The target is an ApaG domain-containing protein from Verrucomicrobiota, possibly represented here by a single domain. Its binding site comprises several β-strands and neighboring loops, with one strand pairing along the backbone of a 67-residue minibinder. All structures and effects described here are computed, not measured experimentally.

Target sequence: MVSATGGKVRRCCCQCDLRGSFALISAFRLAGFILLSRCVSEKLVELPGLWVSLDRVEYNPNVQVTPDRPYGFVYYITIHNDSPRSVTIKGRKWVVTNETGEKIVVEGDGVVGEFPRLSPGTRFHYNSYHLVSSDSVAEGAYLGQDDEGQRVFTRIPPFKMEVPAE

Starting binder sequence: QADREDKDAVIAEAKKDPEKYLNYENPVPVEYRGKTFKVAVMRWQGKYMIDAYDEDGTLYQLYEKIQ

Each trial mutates the incumbent, meaning the best design so far, and is compared with it.

Trial 1, p.Tyr24Glu + p.Met42Val, alters a binder loop and strand 2. Tyr24 rests against target Gln64, Val65, Thr66 and Leu131 and hydrogen-bonds to Tyr129, while binder Met42 touches target Gln64 and Tyr129. The prediction is probably no real difference in affinity, and the incumbent stays. Glu24 makes no lasting contact, and Val42 keeps only target Gln64, so the lost contacts appear dispensable in this background.

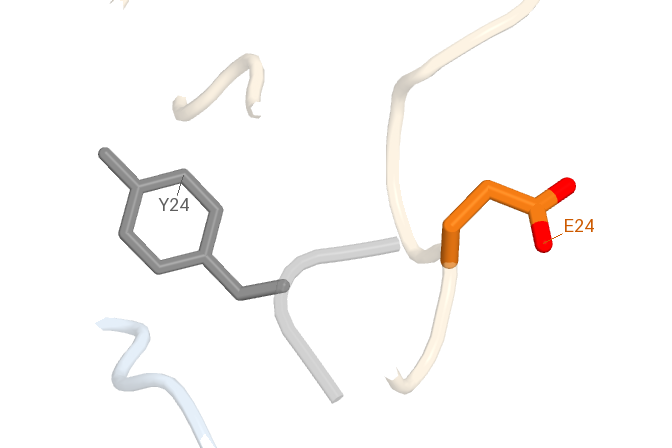
Close-up of p.Tyr24Glu, with the old binder overlaid on the new pose, the old side chain gray and the new one orange; target residues, blue elsewhere, are too distant to draw. In every panel, a dashed line is a polar contact in that particular model; the text follows the consensus of the predictions, so the two can differ.

Trial 2, p.Glu25Leu, replaces a loop residue that only grazes target Val65 and Pro67. With the incumbent as the baseline, the mutation sharply lowers predicted affinity and is dropped. The binder can no longer be placed reliably. Such faint contacts do not explain the loss, although a hydrophobic side chain may suit this loop poorly.

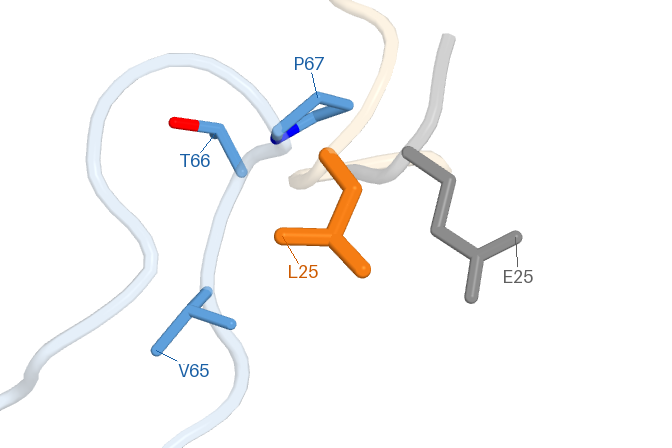
The p.Glu25Leu variant overlaid on the earlier pose, with target Val65, Thr66 and Pro67.

Trial 3, p.Tyr60Glu, changes a strand 4 residue that lies against target Glu107. The mutation renders the modelled binder far less sticky toward the target and is rejected. No dependable binding arrangement emerges, plausibly because the new carboxylate is repelled by target Glu107 and Asp109.

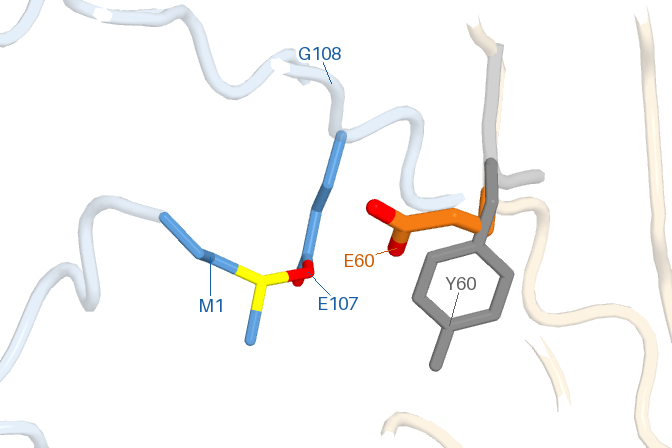
Close-up of p.Tyr60Glu with target Met1, Glu107 and Gly108.

Trial 4 is p.Trp44Leu + p.Tyr60Lys. Binder Trp44, on strand 2, covers target Val74, Asn127, Ser128 and Tyr129, and binder Tyr60 touches target Glu107. The mutant is expected to bind less avidly than the incumbent and is set aside. Leu44 reaches only target Tyr129, while Lys60 forms a salt bridge with target Asp109. Binder Arg4 loses its own bridge to that aspartate, and binder Lys47 leaves target Val112. Removing the broad indole ring may cost more than the lysine returns, but the two effects are not separated.

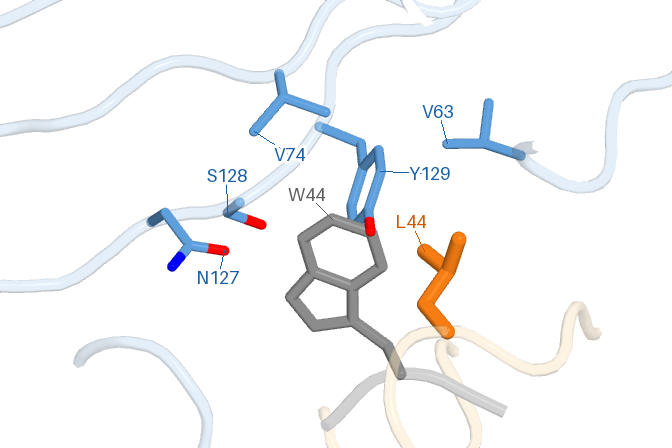
Close-up of p.Trp44Leu with target Val63, Val74, Asn127, Ser128 and Tyr129.

Trial 5, p.Tyr60Arg, again replaces the ring beside target Glu107. Assessed against the target, the variant shows a large computed gain in affinity and becomes the incumbent. Arg60 keeps the Glu107 contact and adds a salt bridge to target Asp109. Binder Leu62 settles against target Gly108 and Asp109, although binder Tyr53 leaves target Arg69 and binder Tyr63 loses its hydrogen bond to target Ser128. Arginine probably suits this acidic patch because it supplies both packing surface and positive charge.

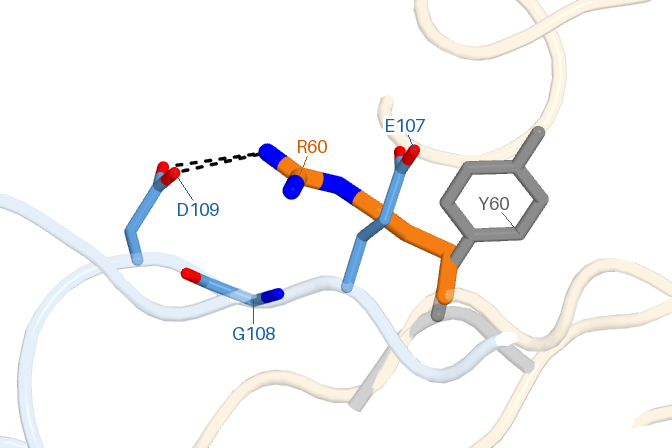
Close-up of p.Tyr60Arg with target Glu107, Gly108 and Asp109.

Trial 6, p.Lys47Arg, changes a strand 3 lysine that touches target Val112 and hydrogen-bonds to its backbone. The prediction is a probable loss in affinity, so the lysine stays. Arg47 preserves both interactions and adds a salt bridge to target Glu114, while binder Tyr24 loses its contact with target Thr66 and its hydrogen bond to Tyr129. Since trial 1 tolerates those losses, the contacts do not readily explain this result.

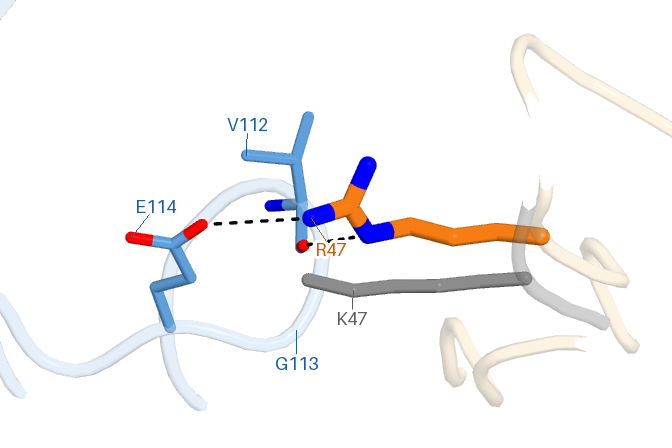
Close-up of p.Lys47Arg with target Val112, Gly113 and Glu114.

Trial 7 is p.Gln45Lys + p.Gln61Glu. Binder Gln45, in a loop, hydrogen-bonds to target Asn127. Binder Gln61, on strand 4, hydrogen-bonds to target Arg92 and pairs with the backbone of Glu107. Relative to the incumbent, the mutations greatly lower predicted affinity and are discarded. The binder adopts a different pose, in which Lys45 forms salt bridges with target Glu99, Asp135 and Glu162, and binder Glu61 has no stable partner. The altered charges may draw the binder toward another acidic patch, though neither mutation can be blamed alone.

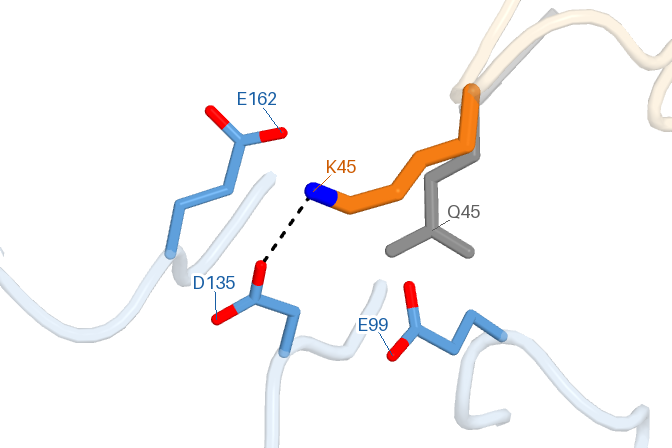
Close-up of p.Gln45Lys with target Glu99, Asp135 and Glu162, the old binder overlaid on the new pose.

Trial 8, p.Thr58Met, replaces a strand 4 threonine resting on target Val105 and Glu107. The mutation leaves the binder much less sticky in the prediction and is not kept. The pose shifts: Met58 touches target Val106 and takes over the backbone bonds from binder Leu59 to target Val105 and Glu107. Binder Arg60 trades its packing against target Glu107 for backbone pairing. This suggests that the strand slips by one residue, and that β-branched threonine helps hold the original register.

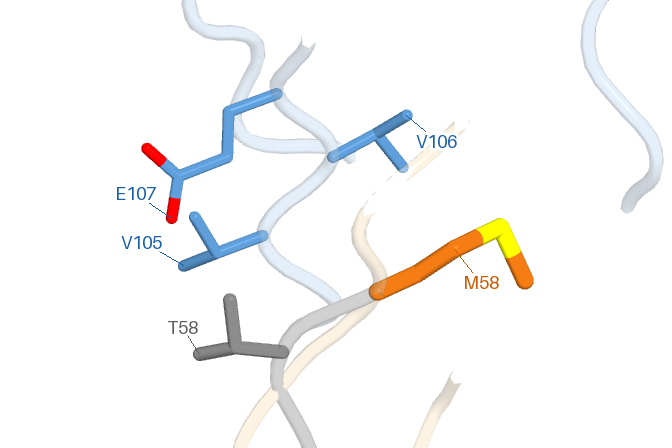
Close-up of p.Thr58Met with target Val105, Val106 and Glu107.

Trial 9 is p.Lys47Ile + p.Tyr63Ile. Both original residues touch target Val112, with the lysine also bonding to its backbone and the strand 4 tyrosine extending over target Gly113. The mutant is expected to bind far less avidly than the incumbent and is rejected. Its placement is too uncertain to assign contacts. Short, branched isoleucines may fit this target loop poorly, but their separate contributions are unknown.

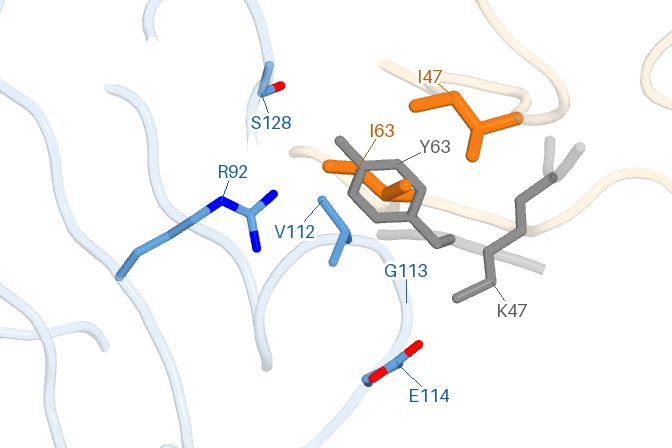
Close-up of p.Lys47Ile + p.Tyr63Ile with target Arg92, Val112, Gly113, Glu114 and Ser128.

Trial 10, p.Met42Val + p.Arg60Lys, changes the methionine on target Gln64 and Tyr129 and the arginine engaging target Glu107 and Asp109. Evaluated against the target, the variant shows a large computed loss in affinity and is dropped. Val42 retains only target Gln64, and Lys60 scarcely reaches either acidic residue. Because p.Met42Val is tolerated within trial 1, the lysine is the likelier cause, which suggests that positive charge alone is insufficient here.

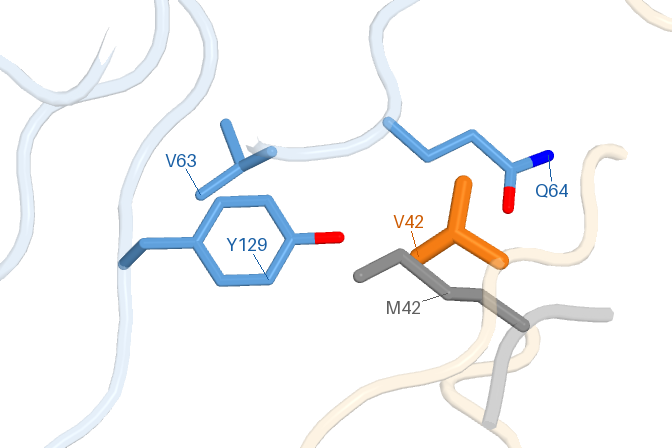
Close-up of p.Met42Val with target Val63, Gln64 and Tyr129.

Trial 11, p.Asn23Ile + p.Arg60Leu, alters a loop asparagine with no persistent target contact and the same arginine at target Glu107 and Asp109. The calculation points to a large loss in affinity, and the incumbent stands. No reliable complex is obtained. Leucine cannot form the salt bridge, which is a plausible cause, although the loop mutation may also contribute.

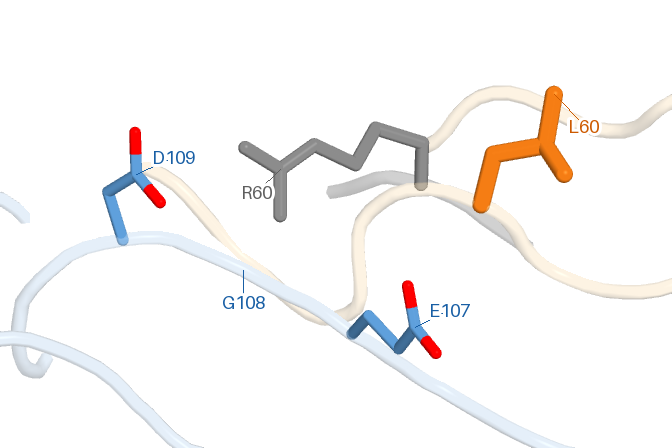
Close-up of p.Arg60Leu, with the variant overlaid on the earlier pose beside target Glu107, Gly108 and Asp109.

Trial 12, p.Met49Val + p.Tyr53Met, modifies strand 3, where Met49 touches target Tyr129 and binder Tyr53 now lacks a steady partner. With the incumbent as the baseline, the pair raises predicted affinity and is carried forward. Val49 maintains the Tyr129 contact, and Met53 reaches target Ile104. Binder Tyr63 regains its hydrogen bond to target Ser128, while binder Leu62 withdraws from target Gly108 and Asp109. The new hydrophobic contact and valine's preference for strands may each help, but neither is tested alone.

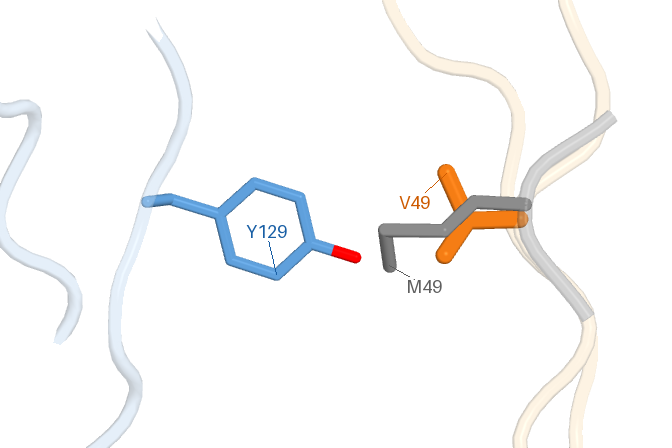
Close-up of p.Met49Val with target Tyr129.

Trial 13, p.Leu59Ile, changes a strand 4 residue that lies on target Val106 and pairs with the backbone of Val105 and Glu107. The modelled binder is about as sticky as before, so leucine stays. Ile59 preserves these interactions, probably because the pairing runs through the main chain and the side chains are similar. Binder Met53 loses target Ile104, suggesting that this contact is not essential.

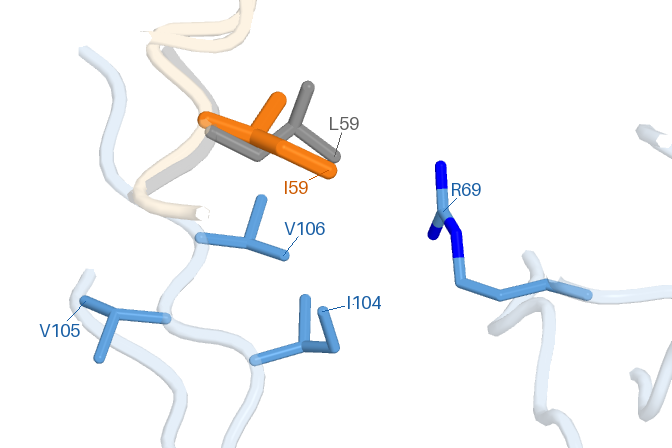
Close-up of p.Leu59Ile with target Arg69, Ile104, Val105 and Val106.

Trial 14, p.Lys47Asn, shortens a side chain that now bonds to the backbone of target Val112 and forms a salt bridge with Glu114. The mutant is expected to bind much as the incumbent does and is not adopted. Asn47 merely brushes target Val112. The lysine's polar contacts apparently add little, perhaps because water competes for them.

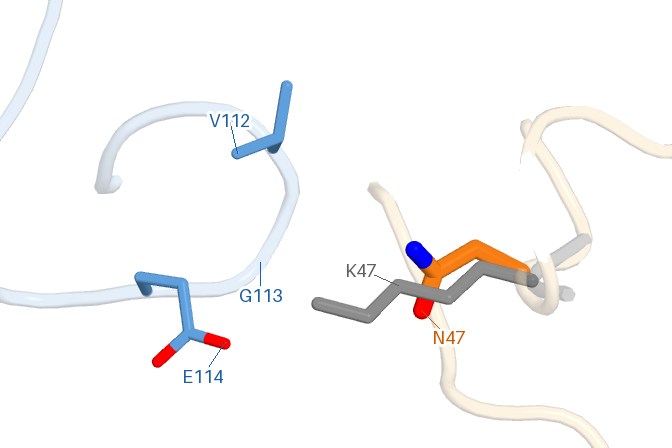
Close-up of p.Lys47Asn with target Val112, Gly113 and Glu114.

Trial 15 is p.Leu59Glu + p.Tyr63Asn. Binder Leu59 pairs with the target strand and touches its Val106, while binder Tyr63 covers target Arg92, Val112 and Gly113 and hydrogen-bonds to Ser128. Against the target, the variant shows a computed loss in affinity and is set aside. Glu59 keeps the leucine's contacts and adds a salt bridge to target Arg69. Asn63 hydrogen-bonds to target Arg92 and touches Val112, but loses Gly113 and Ser128. Loss of the aromatic ring may be responsible, consistent with trial 9, though neither trial isolates it.

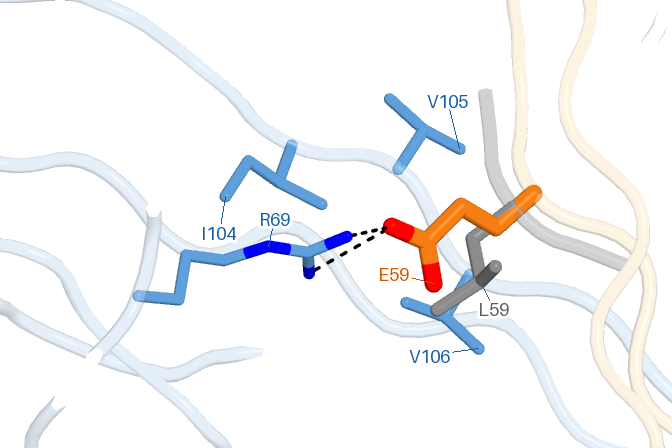
Close-up of p.Leu59Glu with target Arg69, Ile104, Val105 and Val106.

Trial 16, p.Gln61Trp, replaces a glutamine that hydrogen-bonds to target Arg92, touches Val106 and pairs with the backbone of Glu107. The prediction is a large loss in affinity, and the glutamine stays. Trp61 retains the Val106 contact and backbone pairing and reaches target Tyr129, but gives up the Arg92 bond. Binder Arg60 stops packing against target Glu107, and binder Tyr24 and Lys47 lose polar contacts. The bulky ring probably crowds a position better suited to a slender amide.

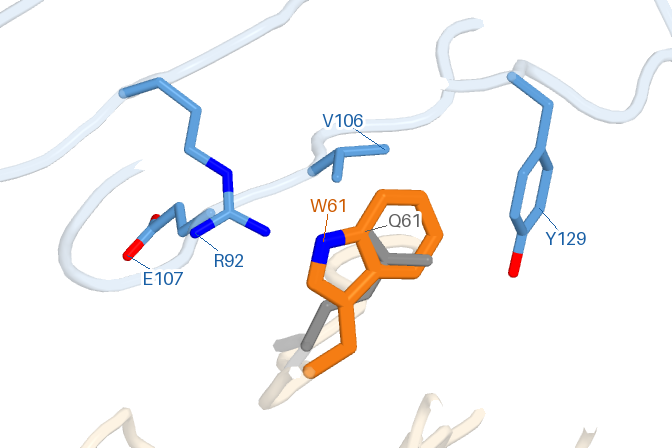
Close-up of p.Gln61Trp with target Arg92, Val106, Glu107 and Tyr129.

The best design in the series is that of trial 12, carrying p.Met49Val + p.Tyr53Met + p.Tyr60Arg. It ranks far above the starting binder in predicted affinity, and its interface is modelled with confidence.

Final binder sequence: QADREDKDAVIAEAKKDPEKYLNYENPVPVEYRGKTFKVAVMRWQGKYVIDAMDEDGTLRQLYEKIQ

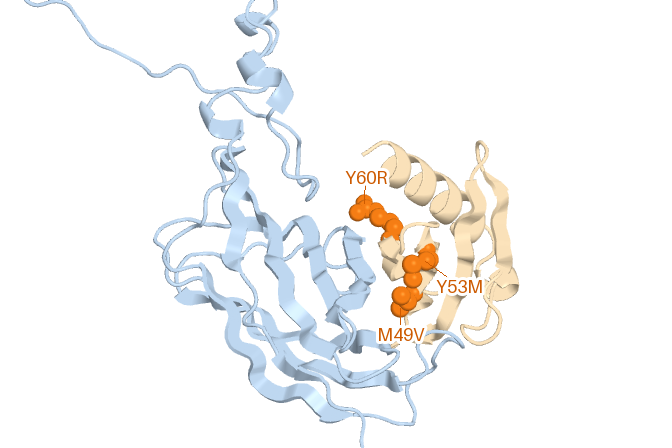
The final complex, with the target pale blue, the binder pale orange and the side chains of p.Met49Val + p.Tyr53Met + p.Tyr60Arg as orange spheres.

The predictions favor a binder whose strand 4 pairs in register with target Val105 and Glu107. Along that strand they prefer threonine at 58, leucine or isoleucine at 59, arginine at 60 facing target Glu107 and Asp109, and glutamine at 61 beside target Arg92. Paired mutations give more tentative support to aromatic residues at binder positions 44 and 63, and to valine at 49 together with methionine at 53. Position 47 accepts lysine or asparagine, and positions 24 and 42 tolerate joint replacement in the starting background.

The predictions disfavor an acid at binder position 60, methionine at 58, tryptophan at 61, leucine at 25 and arginine at 47. Added salt bridges do not reliably improve predicted affinity, and the favored one, from binder Arg60 to target Asp109, leaves both local packing and strand pairing intact.